How does a small helical protein grip a surface where charged side chains and exposed backbone lie beside nonpolar patches? It must cover the greasy parts while finding partners for the polar groups it takes out of water. This is the problem posed by an arginine-rich site, built of helix, strand and loop, on the DUF1508 domain-containing protein from Agromyces.

Target sequence: MHTPPRVAFSLFRDADDPMLLAWGRFRSLLESPRADVADSDRNVMPPTAPAPAERTVWRLFASNNREVARGALVYTSFRAARDHVVALKARTAELEMHVVRGPVSGAYGWILALDERTSATCARWYPSSACAESATSALALLRNAVVADDWRWTPRVTRRGAPERATWG

Starting minibinder, 71 residues: EESSEEIFEKLLKKFEKRLKEEYGIDVESMSPETLSKLIDIVKSFAEEFSPDEIGENPDWLFDYLVYIILR

In silico complex, binder last:
């Protein structure tokens, strides 16, 4: 019939991984200046860590393989990420949903907080009429998700595919 | 199996829609420089990633696109 929802884990290759930087940009928009109050504790893990680290995030996929939620943190290891997901699954009834204004008028996202700490976020922006429903759906999917026992590298993007100098196209 | 040209067209169409809906960005109103970046990035994705890799990671590829063009 349908495959169950699943949580998958991805490792960033290093602190300069373009996918980590892009993830961080999206994540930072959910801490948004819209409230004019900085949420200083919701950040991408600083790239200043000198120790070898398995910079890990998790993603929640619906049965049709659409990404419906993301972990709010960059963990220092796959095990740390997985243990946190297992703990969140056990406490889904305690997660609190908060709708957040997105980057433009009419765009909204959401976060899920546990013990006043953001634990998960939306994976895209929604119109206001769909935002809360998408969060409610993601909670149900997380509760029923199969949590992966392994991880995969993020997609490789060459530095040439990211023309920071924007000279040739 | 899809060619990189077919992958490019599918991604470009999908990303144009998302840029408009999620960020209010109209591709037709982009400067030539920004449009060139968008096209180059989507070409790079279509050449570098298999259809399966793209299917598993479309949101992160889009995040990367947004990260670059809105820098």
């Amino acid at each position: 019939m349908h495959t169950p929802p699943r949580v998958a884990f991805s490792l960033f290759r290093d602190a300069d991984d373009p996918m980590l930087l892009a993830w961080g940009r999206f994540r930072s928009l959910l801490e948004s200046p819209r409230a004019d109050v900085a949420d200083s504790d919701r950040n991408v893990m600083p790239p200043t860590a000198p120790a070898p680290a398995e910079r890990t995030v998790w993603r929640l996929f619906a049965s049709n393989n659409r990404e419906v939620a993301r972990g709010a943190l960059v963990y220092t290891s796959f095990r740390a990420a997985r243990d946190h997901v297992v703990a969140l699954k056990a406490r889904t009834a305690e997660l609190e949903m908060h709708v957040v204004r997105g980057p433009v008028s009419g765009a909204y996202g959401w976060i899920l907080a546990l013990d006043e700490r953001t634990s998960a976020t939306c994976a895209r922006w929604y119109p206001s009429s769909a935002c809360a429903e998408s969060a409610t759906s993601a909670l149900a999917l997380l509760r029923n998700a199969v949590v992966a026992d392994d991880w995969r590298w993020t997609p490789r993007v060459t530095r040439r595919g990211a023309p920071e100098r924007a000279t040739w196209g | 199996e899809e060619s990189s040209e077919e992958i490019f067209e599918k991604l470009l169409k999908k990303f144009e829609k998302r840029l408009k809906e999620e960020y209010g960005i109209d591709v037709e109103s982009m400067s030539p420089e920004t449009l060139s970046k968008l096209i180059d990035i989507v070409k790079s994705f279509a050449e570098e990633f298999s259809p399966d890799e793209i299917g598993e990671n479309p949101d992160w590829l889009f995040d990367y696109l947004v990260y670059i063009i809105l820098r």

Nothing here is measured in a laboratory; structures and binding effects alike are computational predictions.

At the outset, the binder's first helix meets target Arg124 and Trp125, its second approaches target Val157, and its third runs across the site. Each design makes substitutions in the incumbent, the best binder so far.

The first design, p.Asp63Arg in helix 3, is predicted to diminish binding greatly. Binder Asp63 rests against target Ala22 and forms a salt bridge with target Arg70. Reversing the charge plausibly turns attraction into repulsion, although the new complex cannot be modelled reliably.

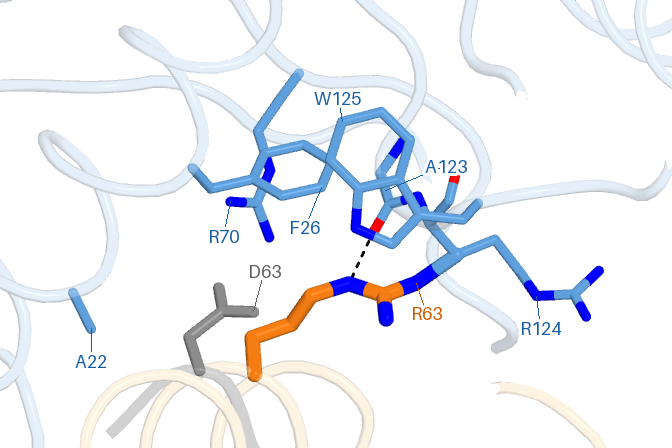
The p.Asp63Arg site, with the old side chain gray, the new one orange, and target residues including Ala22 and Arg70 blue. Only one of the repeated predictions is pictured each time, with dashes for its possible hydrogen bonds; the description keeps to bonds found in a majority of the models.

In helix 1, p.Arg18Met is predicted to diminish binding. Binder Arg18 lies against target Arg124 despite their like charges. Methionine keeps that contact without the charge, but the binder shifts: its Phe45 leaves target Val157 while its Trp60 reaches target Trp168. Relieving an apparent repulsion need not improve the whole interface.

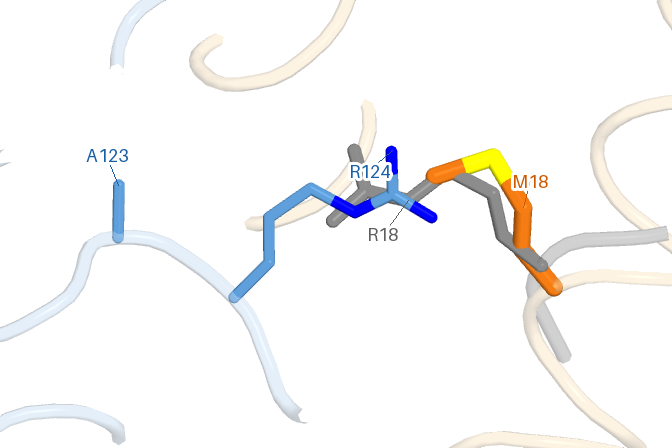
The p.Arg18Met site beside target Ala123 and Arg124.

At the same position, p.Arg18Thr is predicted to diminish binding. The short, branched threonine makes no lasting target contact, and the binder moves. Lost reach may contribute, but cannot be the whole explanation, since methionine reaches the target and also falls behind.

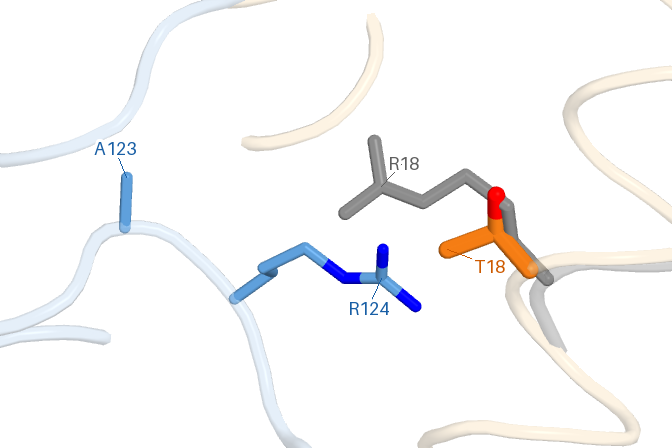
The p.Arg18Thr site beside target Ala123 and Arg124.

In helix 2, p.Glu48Arg is predicted to boost binding. Glutamate only grazes target Thr158, whereas arginine hydrogen-bonds to the backbone of target Arg156 and Val157 and lies along Val157 and Arg159. The backbone of binder Glu56 also gains a hydrogen bond to target Arg59. Unlike glutamate, arginine can donate hydrogen bonds to backbone carbonyls, which probably outweighs the nearby positive charge. This design becomes the incumbent.

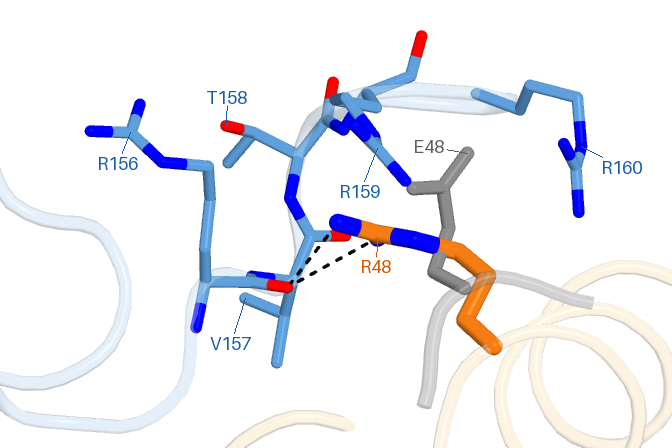
The p.Glu48Arg site with target residues Arg156 through Arg160.

Near the end of helix 3 comes p.Leu70Asn, which is predicted to diminish binding. Leucine leans on target Arg25 and hydrogen-bonds to it through the main chain; asparagine hardly meets it. Binder Arg48 also loses target Arg159. The hydrocarbon stem of the target's arginine may suit leucine better than a polar amide.

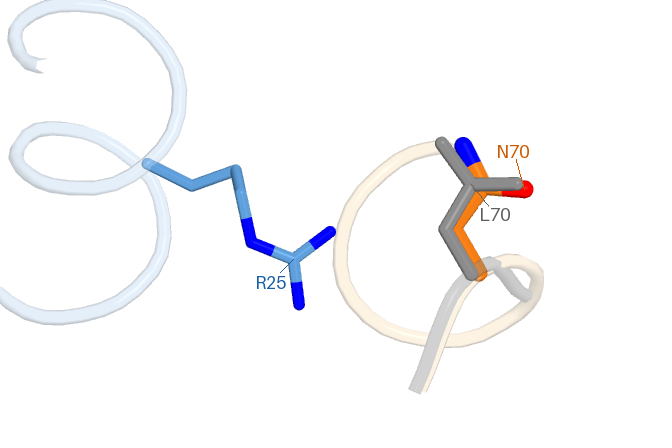
The p.Leu70Asn site with target Arg25.

Together, p.Leu12Lys in helix 1 and p.Gly55His in helix 3 are predicted to diminish binding. Lysine reaches target Trp168 and bonds to its backbone, where leucine had no stable partner; histidine, like glycine, merely brushes target Asn65. The binder shifts, and its Arg48 loses the hydrogen bond to target Arg156. New contacts may come at the expense of better ones, but neither substitution can be blamed separately.

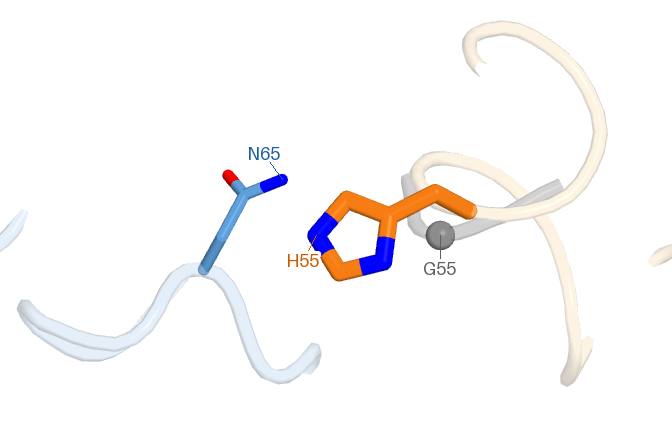
The p.Gly55His site with target Asn65.

Combining p.Arg48Tyr with p.Tyr67Lys is predicted to diminish binding sharply. In the incumbent, Arg48 bonds to the target backbone, and Tyr67, in helix 3, covers target Leu21, Ala22 and Arg25. Lysine would replace that broad ring with a positive charge near an arginine. No dependable structure emerges, so either substitution could be responsible.

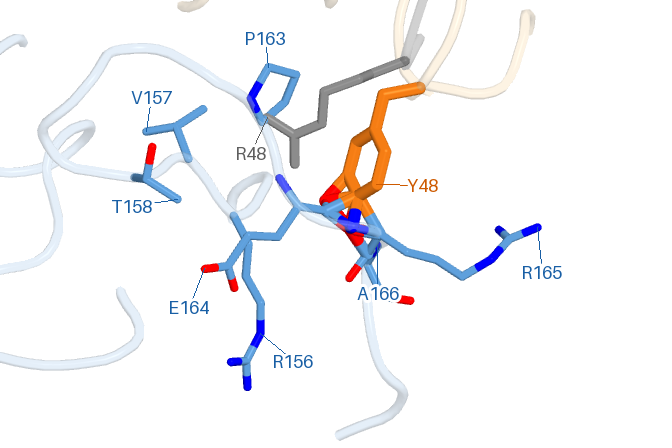
The p.Arg48Tyr site with target residues including Arg156, Val157 and Thr158.

With p.Trp60Asn, in the middle of helix 3, binding is predicted to diminish. The large indole spans target Ser10, Met19, Val57, Arg59, Thr154 and Pro155. Asparagine makes only glancing contacts, and as the binder shifts its Phe49 leaves target Val157. A small amide apparently cannot fill this space.

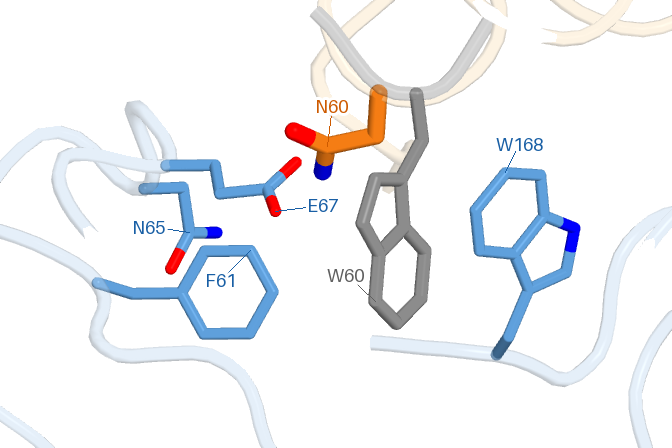
The p.Trp60Asn site, with the old binder laid onto the new pose, near target Phe61, Asn65, Glu67 and Trp168.

The pair p.Arg18Glu and p.Phe49Arg is predicted to diminish binding greatly. Binder Glu18 forms a salt bridge with target Arg124. However, in the loop after helix 2, arginine gives up the phenylalanine's contacts with target Pro155 and Val157, and the binder repositions. Lost nonpolar packing is a plausible cost, though the glutamate may also contribute.

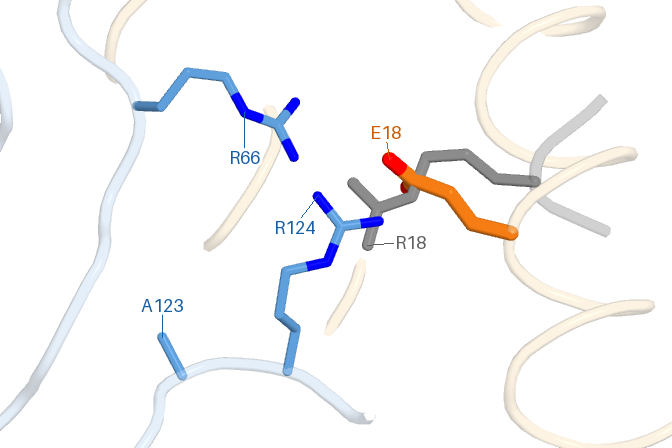
The p.Arg18Glu site with target Arg66, Ala123 and Arg124.

Removing a hydroxyl from helix 3 by p.Tyr64Phe is predicted to diminish binding. Both rings sit against target Pro18 and Val157, so the local contacts do not explain the result. Farther along, binder Leu70 loses its packing against target Arg25.

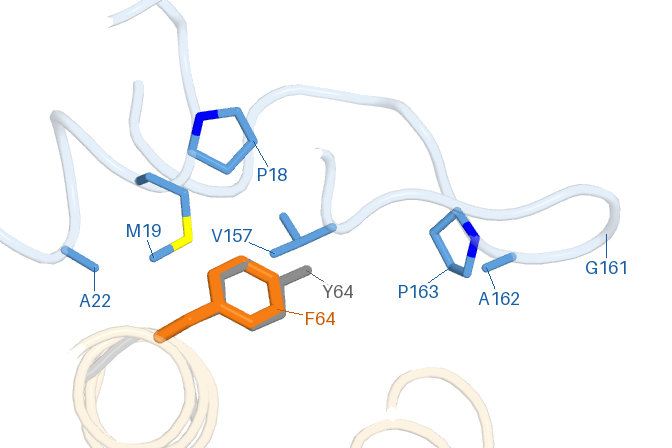
The p.Tyr64Phe site with target residues including Pro18, Met19 and Val157.

For p.Glu56Asp with p.Leu70Phe, both in helix 3, the prediction is diminished binding. Binder Glu56 has a salt bridge to target Arg152 and a main-chain hydrogen bond to target Arg59; the shorter aspartate keeps neither. Phenylalanine only skims target Arg25, and the binder settles differently, gaining polar contacts elsewhere. Preserving charge and hydrophobicity seems insufficient when length and shape change.

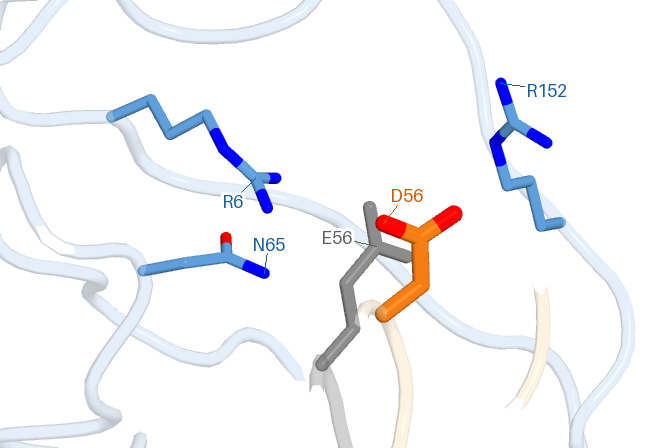
The p.Glu56Asp site with target Arg6, Asn65 and Arg152.

In helix 1, p.Tyr23Phe is predicted to diminish binding sharply. The ring still touches target Pro103 and Trp125, but the hydrogen bond to Trp125 disappears with the hydroxyl. That bond probably helps position this helix, although contacts also change elsewhere, with binder Leu70 losing its packing against target Arg25.

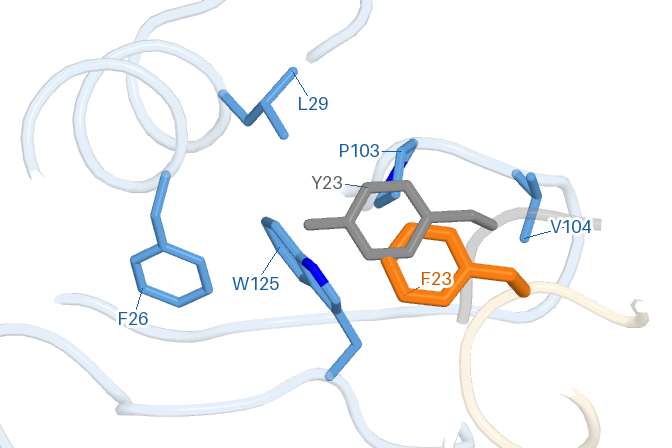
The p.Tyr23Phe site with target residues including Pro103 and Trp125.

Together, p.Gly55His and p.Asp59Asn in helix 3 are predicted to boost binding. Where glycine scarcely met the target, histidine now hydrogen-bonds to the backbone of target Asn64 and rests against Asn65 and Arg66. Binder Asp59 sat close to the like charge of target Glu67; neutral asparagine hydrogen-bonds to it and touches target Ala123. Histidine made no such bond when paired with p.Leu12Lys, so context appears to matter, and the credit cannot be divided. Both substitutions join Arg48 in the new incumbent.

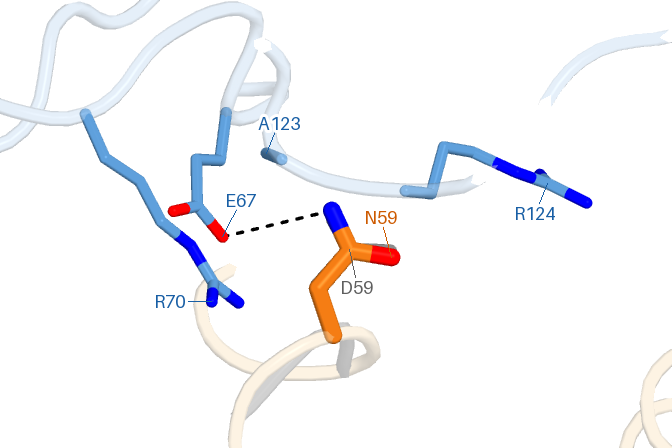
The p.Asp59Asn site with target Glu67, Arg70, Ala123 and Arg124.

A design carrying p.Glu2Leu and p.Phe62Leu leaves predicted binding essentially unchanged. Neither position, one near the amino terminus and one in helix 3, engages the target consistently before or after, which probably explains the indifference. The incumbent stays.

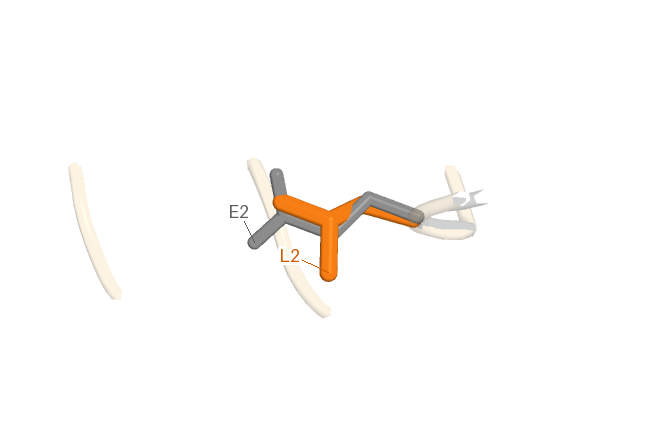
The p.Glu2Leu site, with no target residue close enough to draw.

In helix 2, p.Ser44Arg makes little difference to predicted binding and is not retained. Neither serine nor arginine finds a lasting partner. This suggests that the gain at nearby binder position 48 reflects placement more than added positive charge.

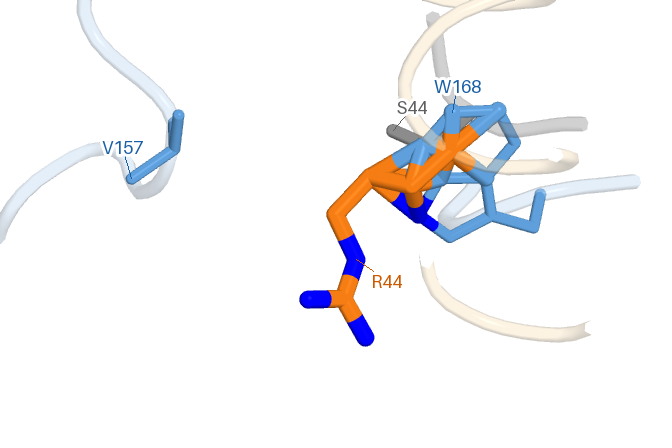
The p.Ser44Arg site with target Val157 and Trp168.

With p.Glu16Ser and p.Arg48Gln, predicted binding holds about level. Binder position 16, in helix 1, stays out of the interface. Glutamine exchanges arginine's contacts with target Arg156 and Val157 for hydrogen bonds to the backbone and side chain of target Thr158. Another flexible donor can apparently serve this loop, but the incumbent is kept.

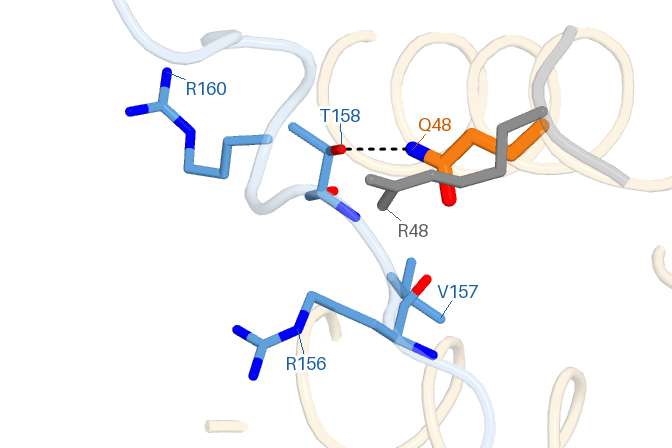
The p.Arg48Gln site with target Arg156, Val157, Thr158 and Arg160.

Pairing p.Glu22Leu with p.Glu56Tyr is predicted to diminish binding greatly. In the incumbent, Glu22 of helix 1 forms a salt bridge with target Arg124, while binder Glu56 now pairs with target Arg6. The replacements still touch the target but cannot make these bridges, and binder Tyr23 loses its hold on target Trp125. Any of these losses could contribute.

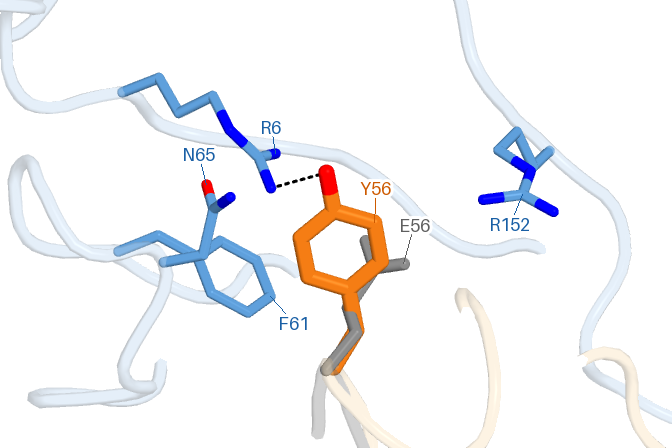
The p.Glu56Tyr site with target Arg6, Phe61, Asn65 and Arg152.

When p.Glu22Arg accompanies p.Asn57Pro, binding is predicted to diminish steeply. The variant has no trustworthy placement, so explanations are tentative. Arginine would confront target Arg124 with a like charge. Proline would remove the hydrogen bond from binder Asn57 to target Arg59 and might distort helix 3.

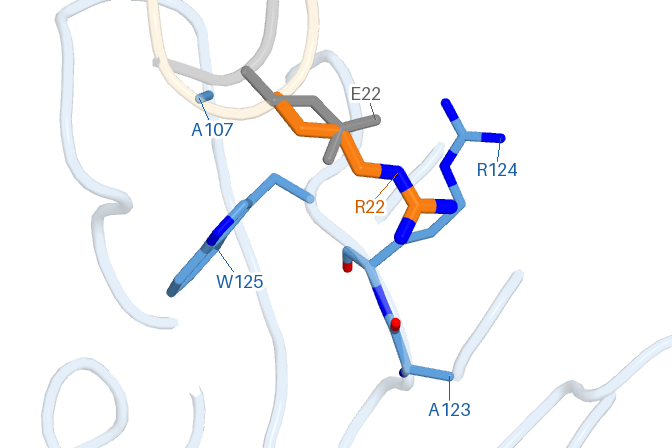
The p.Glu22Arg site, with the variant laid onto the earlier design's pose, near target Ala107, Ala123, Arg124 and Trp125.

On its own, p.Arg18Asp is predicted to diminish binding greatly. Although opposite in charge to target Arg124, the short aspartate makes no persistent contact. Elsewhere, binder His55 loses its bond to target Asn64, and binder Glu56 loses target Arg6 and Phe61. The cost may therefore be spread across the interface.

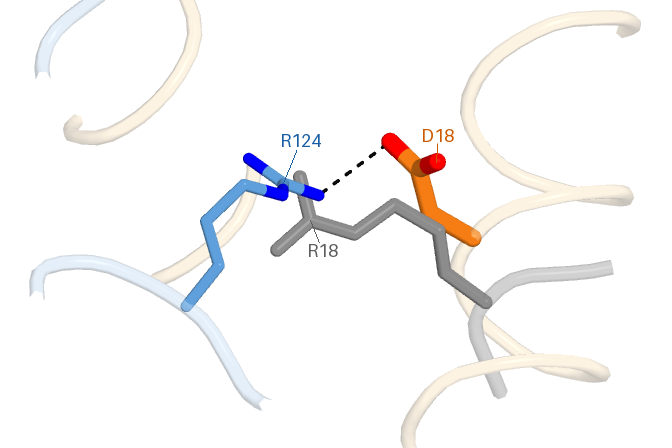
The p.Arg18Asp site with target Arg124.

The best design overall carries p.Glu48Arg, p.Gly55His and p.Asp59Asn, which together are predicted to boost binding greatly over the start. Its interface is modelled with confidence.

Final sequence: EESSEEIFEKLLKKFEKRLKEEYGIDVESMSPETLSKLIDIVKSFAERFSPDEIHENPNWLFDYLVYIILR

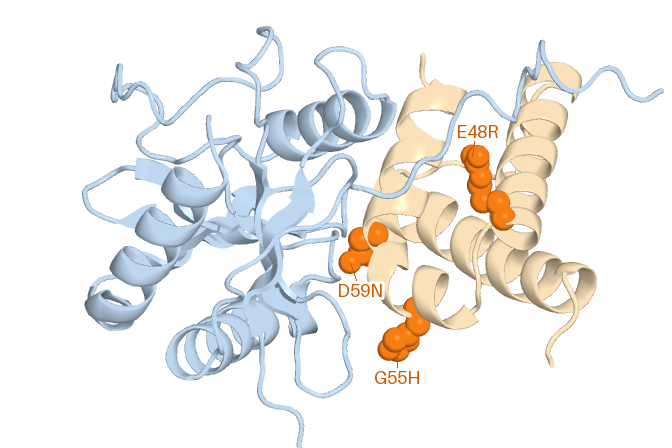
The whole final complex, with the target pale blue, the binder pale orange, and side chains that differ from the start as orange spheres.

For this target, the predictions favor aromatic packing combined with well-placed polar groups. The binder does best with a large ring at Trp60 and with tyrosine over phenylalanine at positions 64 and especially 23. Its Leu70 suits target Arg25, while its Phe49 and Tyr67 cover nonpolar surface, though those two are changed only in pairs. Binder Asp63, and probably Glu22 and Glu56, should stay acidic to meet the target's arginines.

Against the target's loops, the predictions favor a flexible hydrogen-bond donor, arginine or glutamine, at binder position 48, and binder His55 together with a neutral Asn59. They disfavor reversing salt-bridge charges, shrinking the central tryptophan, and trading nonpolar contacts for polar side chains. They also disfavor replacing binder Arg18 merely because it faces another arginine, since every design that does so fares worse.